The target was a CDI immunity protein domain-containing protein from Bacillaceae.

Target sequence: MLQIDSKEEIKEFMETFFGNMGVNKFIRVLNEFKNRTGFGMENIHILFYNDFEEWDEFRCKENEVSLIMEYPAVAEDTIGYTDFLQLYIFLVAKSKNYILKQPELLEEINELLKEVKNAFGLE

Starting minibinder sequence: EEEVREARVEIVELTDDYVLLRFSVYRERRLEDGTVEERTPIKYLLYETPESARRFLAKARRRYAGRGVRSTDFDEVEEALAR

The two are predicted to dock like this:
Amino acid sequence: MLQIDSKEEIKEFMETFFGNMGVNKFIRVLNEFKNRTGFGMENIHILFYNDFEEWDEFRCKENEVSLIMEYPAVAEDTIGYTDFLQLYIFLVAKSKNYILKQPELLEEINELLKEVKNAFGLE
Amino acid sequence: EEEVREARVEIVELTDDYVLLRFSVYRERRLEDGTVEERTPIKYLLYETPESARRFLAKARRRYAGRGVRSTDFDEVEEALAR
């Protein structure tokens, strides 16, 4: 399994995972992340510590997520890691784009972001 | 140490455009005093085609093969995806 660890590679992962995601799927992802529940889009996954088994070589730490791309999305299965703060910062930035397009979603999305922030222990 | 006892899959949504699966894993941990703790982690997986979803099921079967893990509803979900 290939490992990615640069900021550019992690940004590219996030753009791929969220890039064509409609707002309804984004809201679903927020609802799952507030419970520290992993979510997969085809062969691209964001997984939490409890989504792994104890024997998994690639298990993330409890305060971070694993960023996984599997064949055929990539030629060789790929994994990276990012902490909850960095993931949260990206979620906030992405949410602004949805709110600009559909301002009526501001309260719902901000409440979910608050719940995610709390679940990530960032308060 | 934790032992996995069951892997369960279910179709949460099946539309012309995607399949949303809920995958859960039931685990037990025996503590030193003999009590058993139970946990059932869940994750959600969205696939744009039934074939992609079936590839996940095949990977999940291989992941838990030979570990004494019961695979619950895998055949039923595969049949539903094959329609």
């Amino acid at each position: 399994m290939l490992q990615i660890d640069s900021k550019e590679e992690i940004k590219e992962f996030m753009e791929t995972f969220f890039g064509n995601m409609g707002v309804n799927k984004f809201i679903r992802v927020l609802n799952e992340f507030k419970n520290r529940t992993g979510f997969g889009m085809e062969n691209i996954h964001i997984l939490f510590y409890n989504d792994f088994e104890e024997w998994d070589e690639f298990r993330c730490k409890e305060n971070e997520v694993s960023l996984i791309m599997e064949y055929p999305a990539v030629a060789e299965d790929t994994i990276g890691y990012t902490d909850f703060l960095q993931l949260y910062i990206f979620l906030v930035a992405k949410s602004k784009n949805y709110i600009l397009k559909q301002p009526e979603l501001l309260e719902e999305i901000n409440e979910l972001l608050k719940e995610v922030k709390n679940a990530f222990g960032l308060e | 140490e934790e032992e996995v006892r069951e892997a369960r899959v279910e179709i949460v949504e099946l539309t012309d455009d995607y399949v949303l699966l809920r995958f859960s894993v039931y685990r037990e941990r025996r503590l030193e005093d003999g009590t058993v703790e139970e946990r059932t982690p869940i994750k959600y997986l969205l696939y744009e085609t039934p074939e992609s979803a079936r590839r996940f099921l095949a990977k999940a079967r291989r992941r838990y093969a030979g570990r004494g893990v019961r695979s619950t509803d895998f055949d039923e979900v595969e049949e539903a995806l094959a329609r």

All structures and outcomes described here were predicted computationally, and none was measured in an experiment.

## Design 1: position 59

Leucine in place of Lys59, in the binder's first helix, scored below the starting design, which remained the reference. The lysine had formed a salt bridge with the target's Glu70, which an uncharged leucine cannot do. The variant could not be placed reliably on the target, so blaming the lost charge pair was an inference.

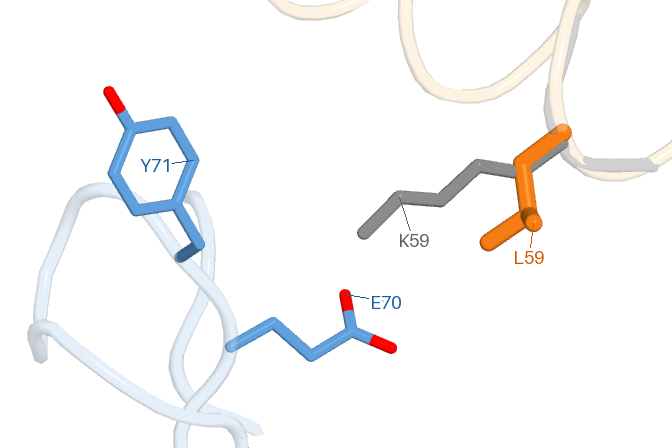
Leucine (orange) in place of Lys59 (gray), overlaid on the reference pose beside target Glu70 and Tyr71 (blue). These views use one predicted model apiece and draw its polar contacts as dashes; only those that persist from model to model count as bonds in the text.

## Design 2: position 47

With lysine in place of Tyr47, in the fourth strand, the binder scored far below the reference. The tyrosine had rested against target Glu42, and the lysine variant had no dependable binding geometry. A positive charge might seem suited to a glutamate, but the broad aromatic ring probably offered packing that a flexible chain could not.

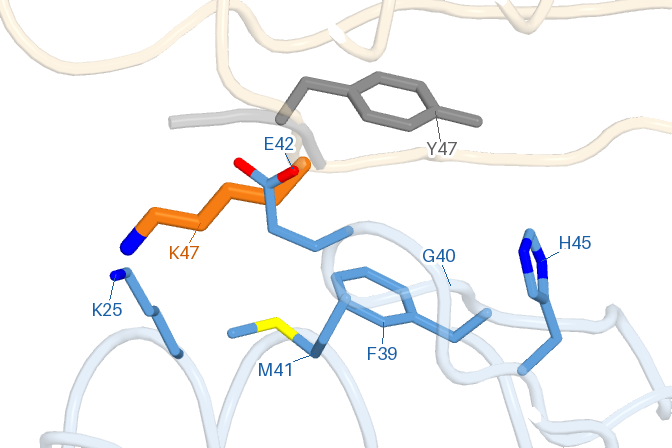
Lysine in place of Tyr47, overlaid on the reference pose near target Lys25, Phe39, Met41, Glu42 and His45.

## Design 3: position 43

Leucine in place of Lys43, also in the fourth strand, scored about level with the reference and was not kept. Like the lysine, it touched target Gly38, and it also reached target Leu47. Elsewhere, binder Arg63 replaced Val4 against target Trp55, and binder Pro41 left target Asn50. These gains and losses may have offset one another.

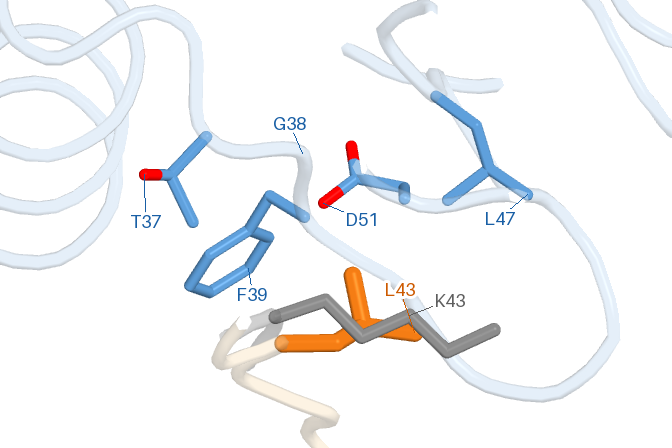
Leucine in place of Lys43, with target Thr37, Gly38, Phe39, Leu47 and Asp51.

## Design 4: position 48

Phenylalanine in place of Glu48, in the loop after the fourth strand, scored far below the reference. The glutamate had lain against target Glu42 and hydrogen-bonded to it through its own backbone, despite their like charges. The mutation removed that repulsion but left the binder's placement uncertain. Possibly the bulky ring disturbed the loop that presented the backbone bond.

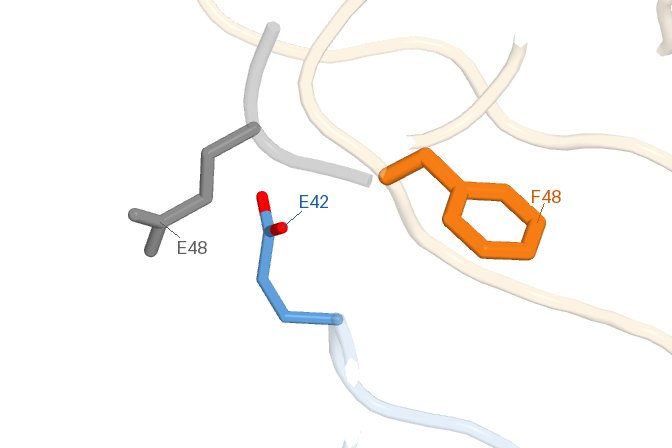
Phenylalanine in place of Glu48, overlaid on the reference pose beside target Glu42.

## Design 5: position 47

A design with histidine in place of Tyr47 scored below the reference. No trustworthy model of the complex emerged, so the fate of the contact with target Glu42 was unknown. Histidine cost less than lysine had, consistent with a smaller ring partly standing in for the tyrosine.

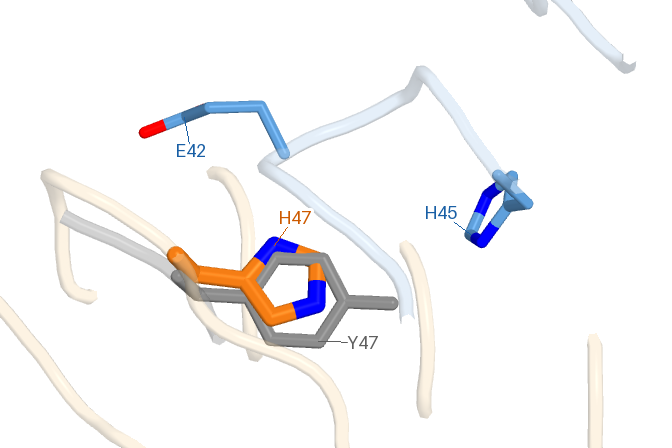
Histidine in place of Tyr47, with target Glu42 and His45.

## Design 6: position 42

Serine in place of Ile42, in the fourth strand, scored above the reference and was carried forward. The isoleucine had only grazed target Thr37, Gly38 and Asp51, and the serine just brushed Thr37 and Asp51. Binder Leu20 lost contact with target Phe39, while binder Tyr44 lost target Thr37 and its backbone bond to Gly38. A small polar residue may suit this lightly engaged position, but the contacts did not explain the gain.

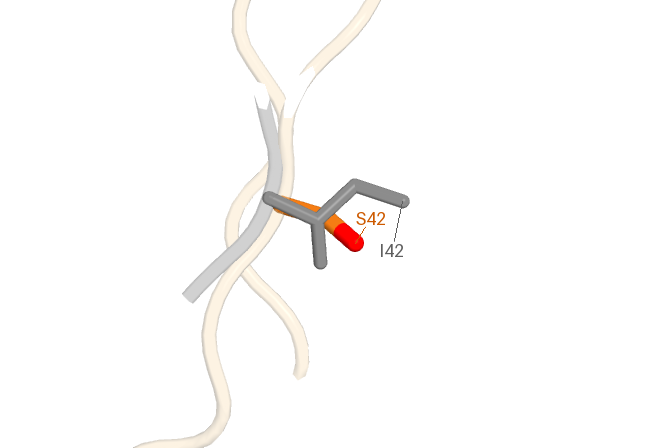
Serine in place of Ile42, with no target residue near enough to draw.

## Design 7: position 43

Arginine in place of Lys43 scored above the Ser42 reference, and this design became the new reference. The arginine kept the contact with target Gly38 and added one with Leu47. Leucine had reached the same residues without benefit, although before Ser42 was present. The advantage may therefore have come from combining that reach with a positive charge near target Asp51.

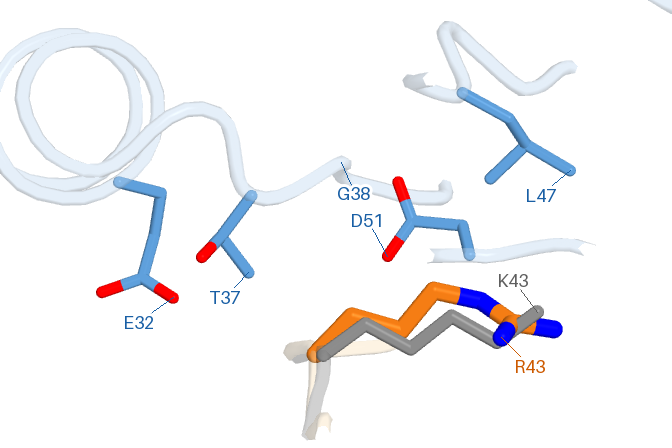
Arginine in place of Lys43, with target Glu32, Thr37, Gly38, Leu47 and Asp51.

## Design 8: position 59

With arginine in place of Lys59, the binder scored about the same as the reference, and the lysine stayed. Arginine preserved the salt bridge to target Glu70, leaned against that residue and formed another bridge to target Asp77. Pairing with Glu70 appeared sufficient, since the extra partner brought no clear benefit.

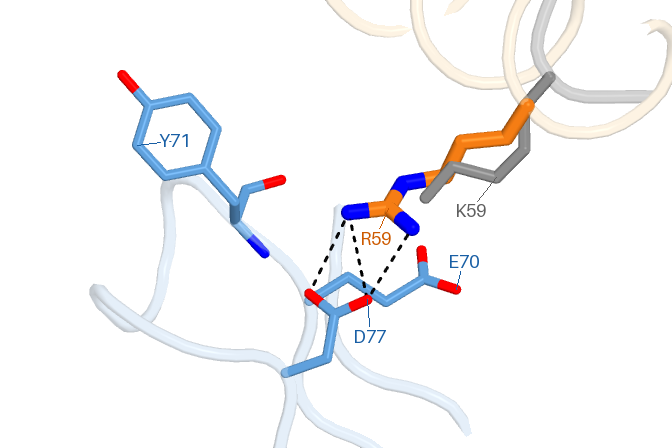
Arginine in place of Lys59, with target Glu70, Tyr71 and Asp77.

## Design 9: position 59

Isoleucine in place of Lys59 scored far below the reference. The salt bridge to target Glu70 disappeared, and the isoleucine made no lasting contact with the target. Together with the leucine and arginine designs, this suggested that the helix needed a long, positive side chain facing this acidic patch.

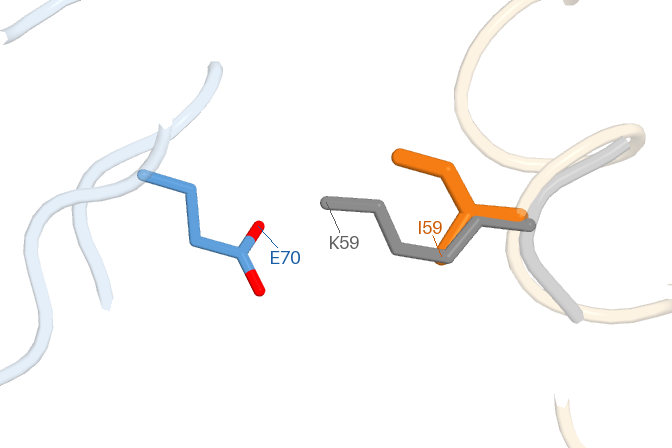
Isoleucine in place of Lys59, with target Glu70.

## Design 10: position 20

The design carrying glutamine in place of Leu20, in the second strand, scored far below the reference. The leucine had sat against target Arg28, whereas the variant found no reliable placement. A polar amide may have spoiled nonpolar packing, either along the arginine's hydrocarbon stem or within the binder itself.

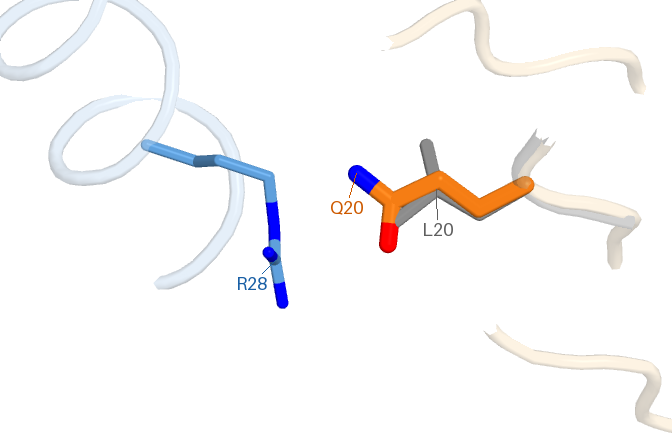
Glutamine in place of Leu20, overlaid on the reference pose beside target Arg28.

## Design 11: position 52

Methionine in place of Ser52, in the first helix, scored below the reference. The serine had hydrogen-bonded to target Glu42, while the longer methionine, lacking a hydroxyl, touched target Pro72 instead. The new nonpolar contact apparently did not repay the lost bond.

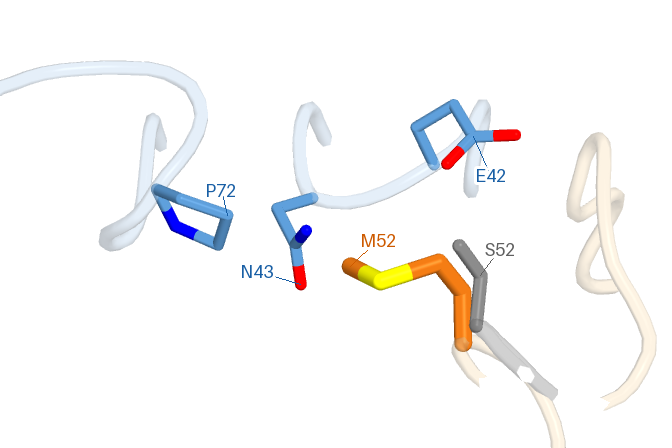
Methionine in place of Ser52, with target Glu42, Asn43 and Pro72.

## Design 12: position 44

Alanine in place of Tyr44, in the fourth strand, scored above the reference and was kept alongside Ser42 and Arg43. The tyrosine had contacted target Arg28, Glu32 and Phe39, with a hydrogen bond to Arg28 and a backbone bond to Gly40. Alanine gave up Arg28, retained the rest and restored the backbone bond to target Gly38.

In the binder's first strand, Arg5 gained salt bridges to target Glu53 and Glu54, while Glu2 and Val4 lost their contacts with that target loop. The small side chain may have let the backbones pair more comfortably, though the new salt bridges could also have contributed.

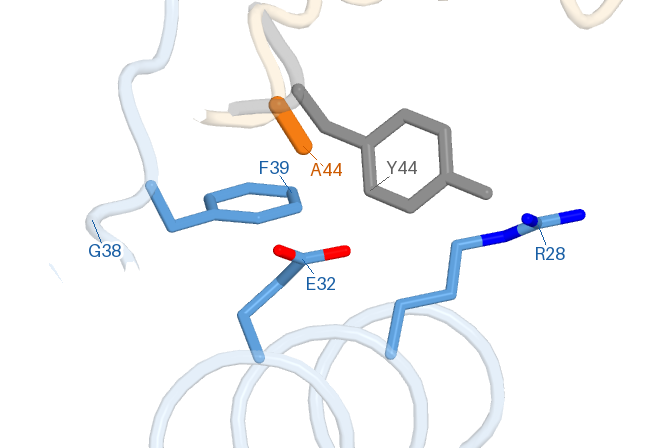
Alanine in place of Tyr44, with target Arg28, Glu32, Gly38 and Phe39.

## Design 13: position 32

Aspartate in place of the binder's Glu32 scored on a par with the reference and was not adopted. Neither residue engaged the target consistently from this loop, so shortening the side chain while keeping its charge probably mattered little.

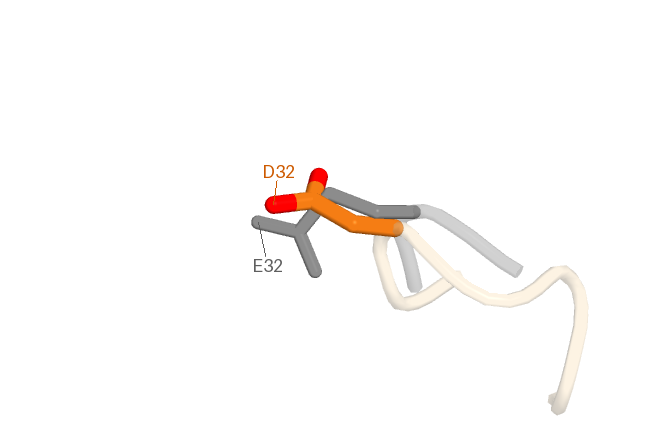
Aspartate in place of binder Glu32, with no target residue close enough to show.

## Design 14: position 27

With tyrosine in place of Arg27, in the second strand, the design scored below the reference. The arginine had formed a salt bridge with target Glu53 and a hydrogen bond to the backbone of Phe52, despite lying near target Arg59. Tyrosine instead lay along target Glu53, Glu54 and Trp55 and hydrogen-bonded to Glu54. Binder Arg5 also lost its salt bridges. This acidic loop seemed to reward charge pairing more than added aromatic contact.

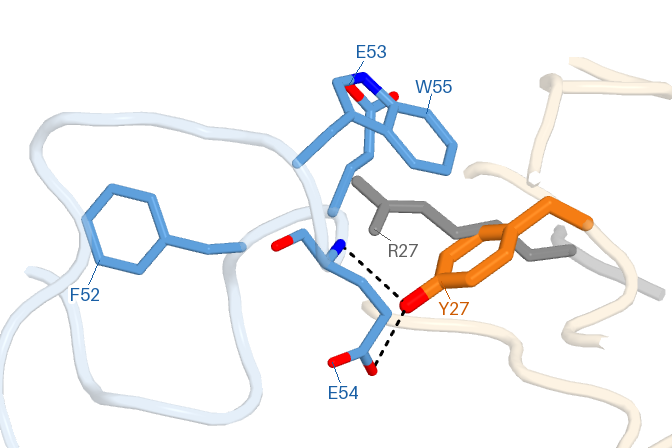
Tyrosine in place of Arg27, with the reference binder overlaid on the new pose near target Phe52, Glu53, Glu54 and Trp55.

## Design 15: position 48

Phenylalanine in place of Glu48, now in the Ala44 background, scored far below the reference. The ring scarcely met target Glu42, and the backbone hydrogen bond to it was gone. The binder shifted on the target, and its Arg5 lost the bridges to target Glu53 and Glu54. The repeated result suggested that this binder loop helped set the alignment of the interface.

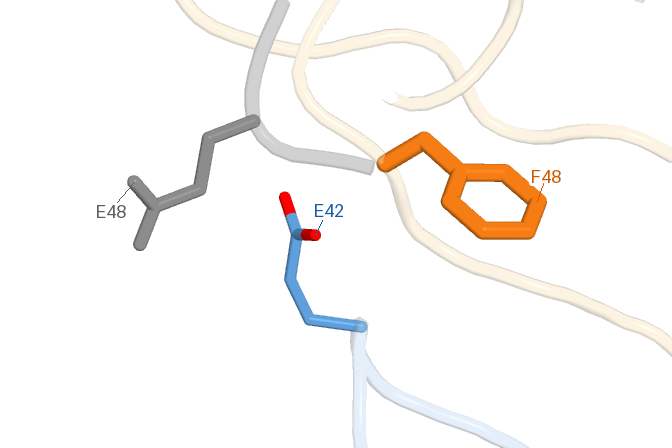
Phenylalanine in place of Glu48, with the reference binder overlaid on the new pose beside target Glu42.

## Design 16: position 44

Asparagine in place of Ala44 scored below the reference. It hydrogen-bonded to target Glu32 and kept the contacts with Phe39 and Gly40, but the backbone bond to Gly38 was lost, as were the salt bridges of binder Arg5. As with tyrosine, a larger side chain with its own hydrogen bond seemed to fit less well than a methyl group.

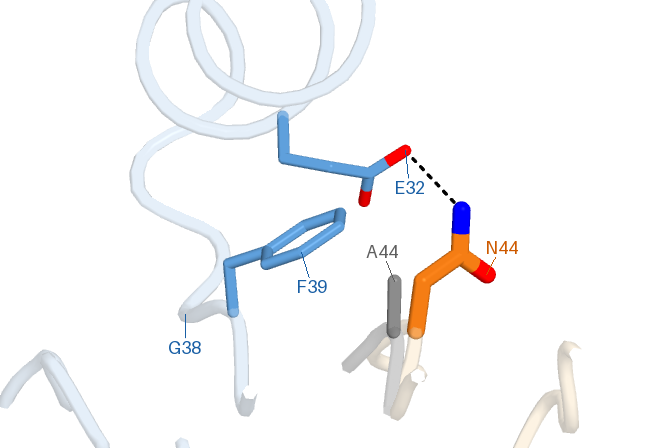
Asparagine in place of Ala44, with target Glu32, Gly38 and Phe39.

## The final reference

Design 12 was the best overall and scored far above the start, with a confidently predicted interface. It carried serine in place of Ile42, arginine in place of Lys43 and alanine in place of Tyr44.

Final sequence: EEEVREARVEIVELTDDYVLLRFSVYRERRLEDGTVEERTPSRALLYETPESARRFLAKARRRYAGRGVRSTDFDEVEEALAR

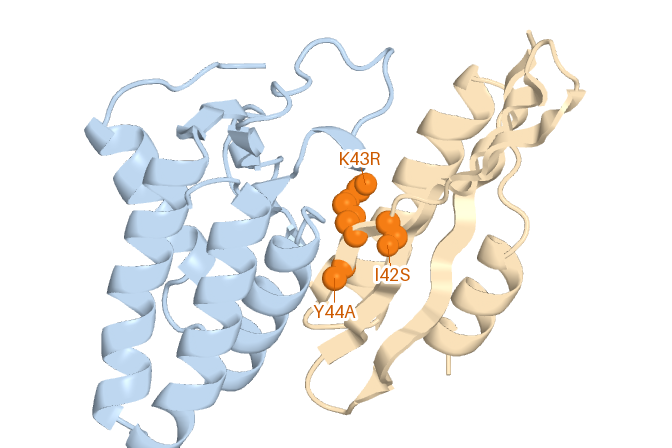
The whole final complex, with the target in pale blue, the binder in pale orange and the side chains that differ from the start as orange spheres.

## What the predictions favored

The modelled interface centred on the binder's fourth strand, where Ala44 and Leu46 paired backbone to backbone with target Gly38, Gly40 and Glu42 and both touched Phe39. Along this strand, the predictions favored a small polar residue at 42, arginine at 43, a small side chain at 44 and tyrosine at 47. In the final complex, binder Arg43 hydrogen-bonded to the backbone of target Asp51. Binder Glu48 and Ser52 were best left bonding to target Glu42, and leucine was preferred to glutamine at binder position 20.

Around that strand, the predictions favored positive side chains facing the target's acids, with Arg27 meeting Glu53 and lysine or arginine at 59 meeting Glu70. Binder Arg5 and Arg63 added salt bridges, and Tyr64 and Arg67 lay against target Trp55, although these positions, like Leu46, were never varied. The changes to avoid were those that traded a salt bridge or hydrogen bond for hydrophobic bulk, replaced the tyrosine ring at 47 or enlarged the side chain at 44.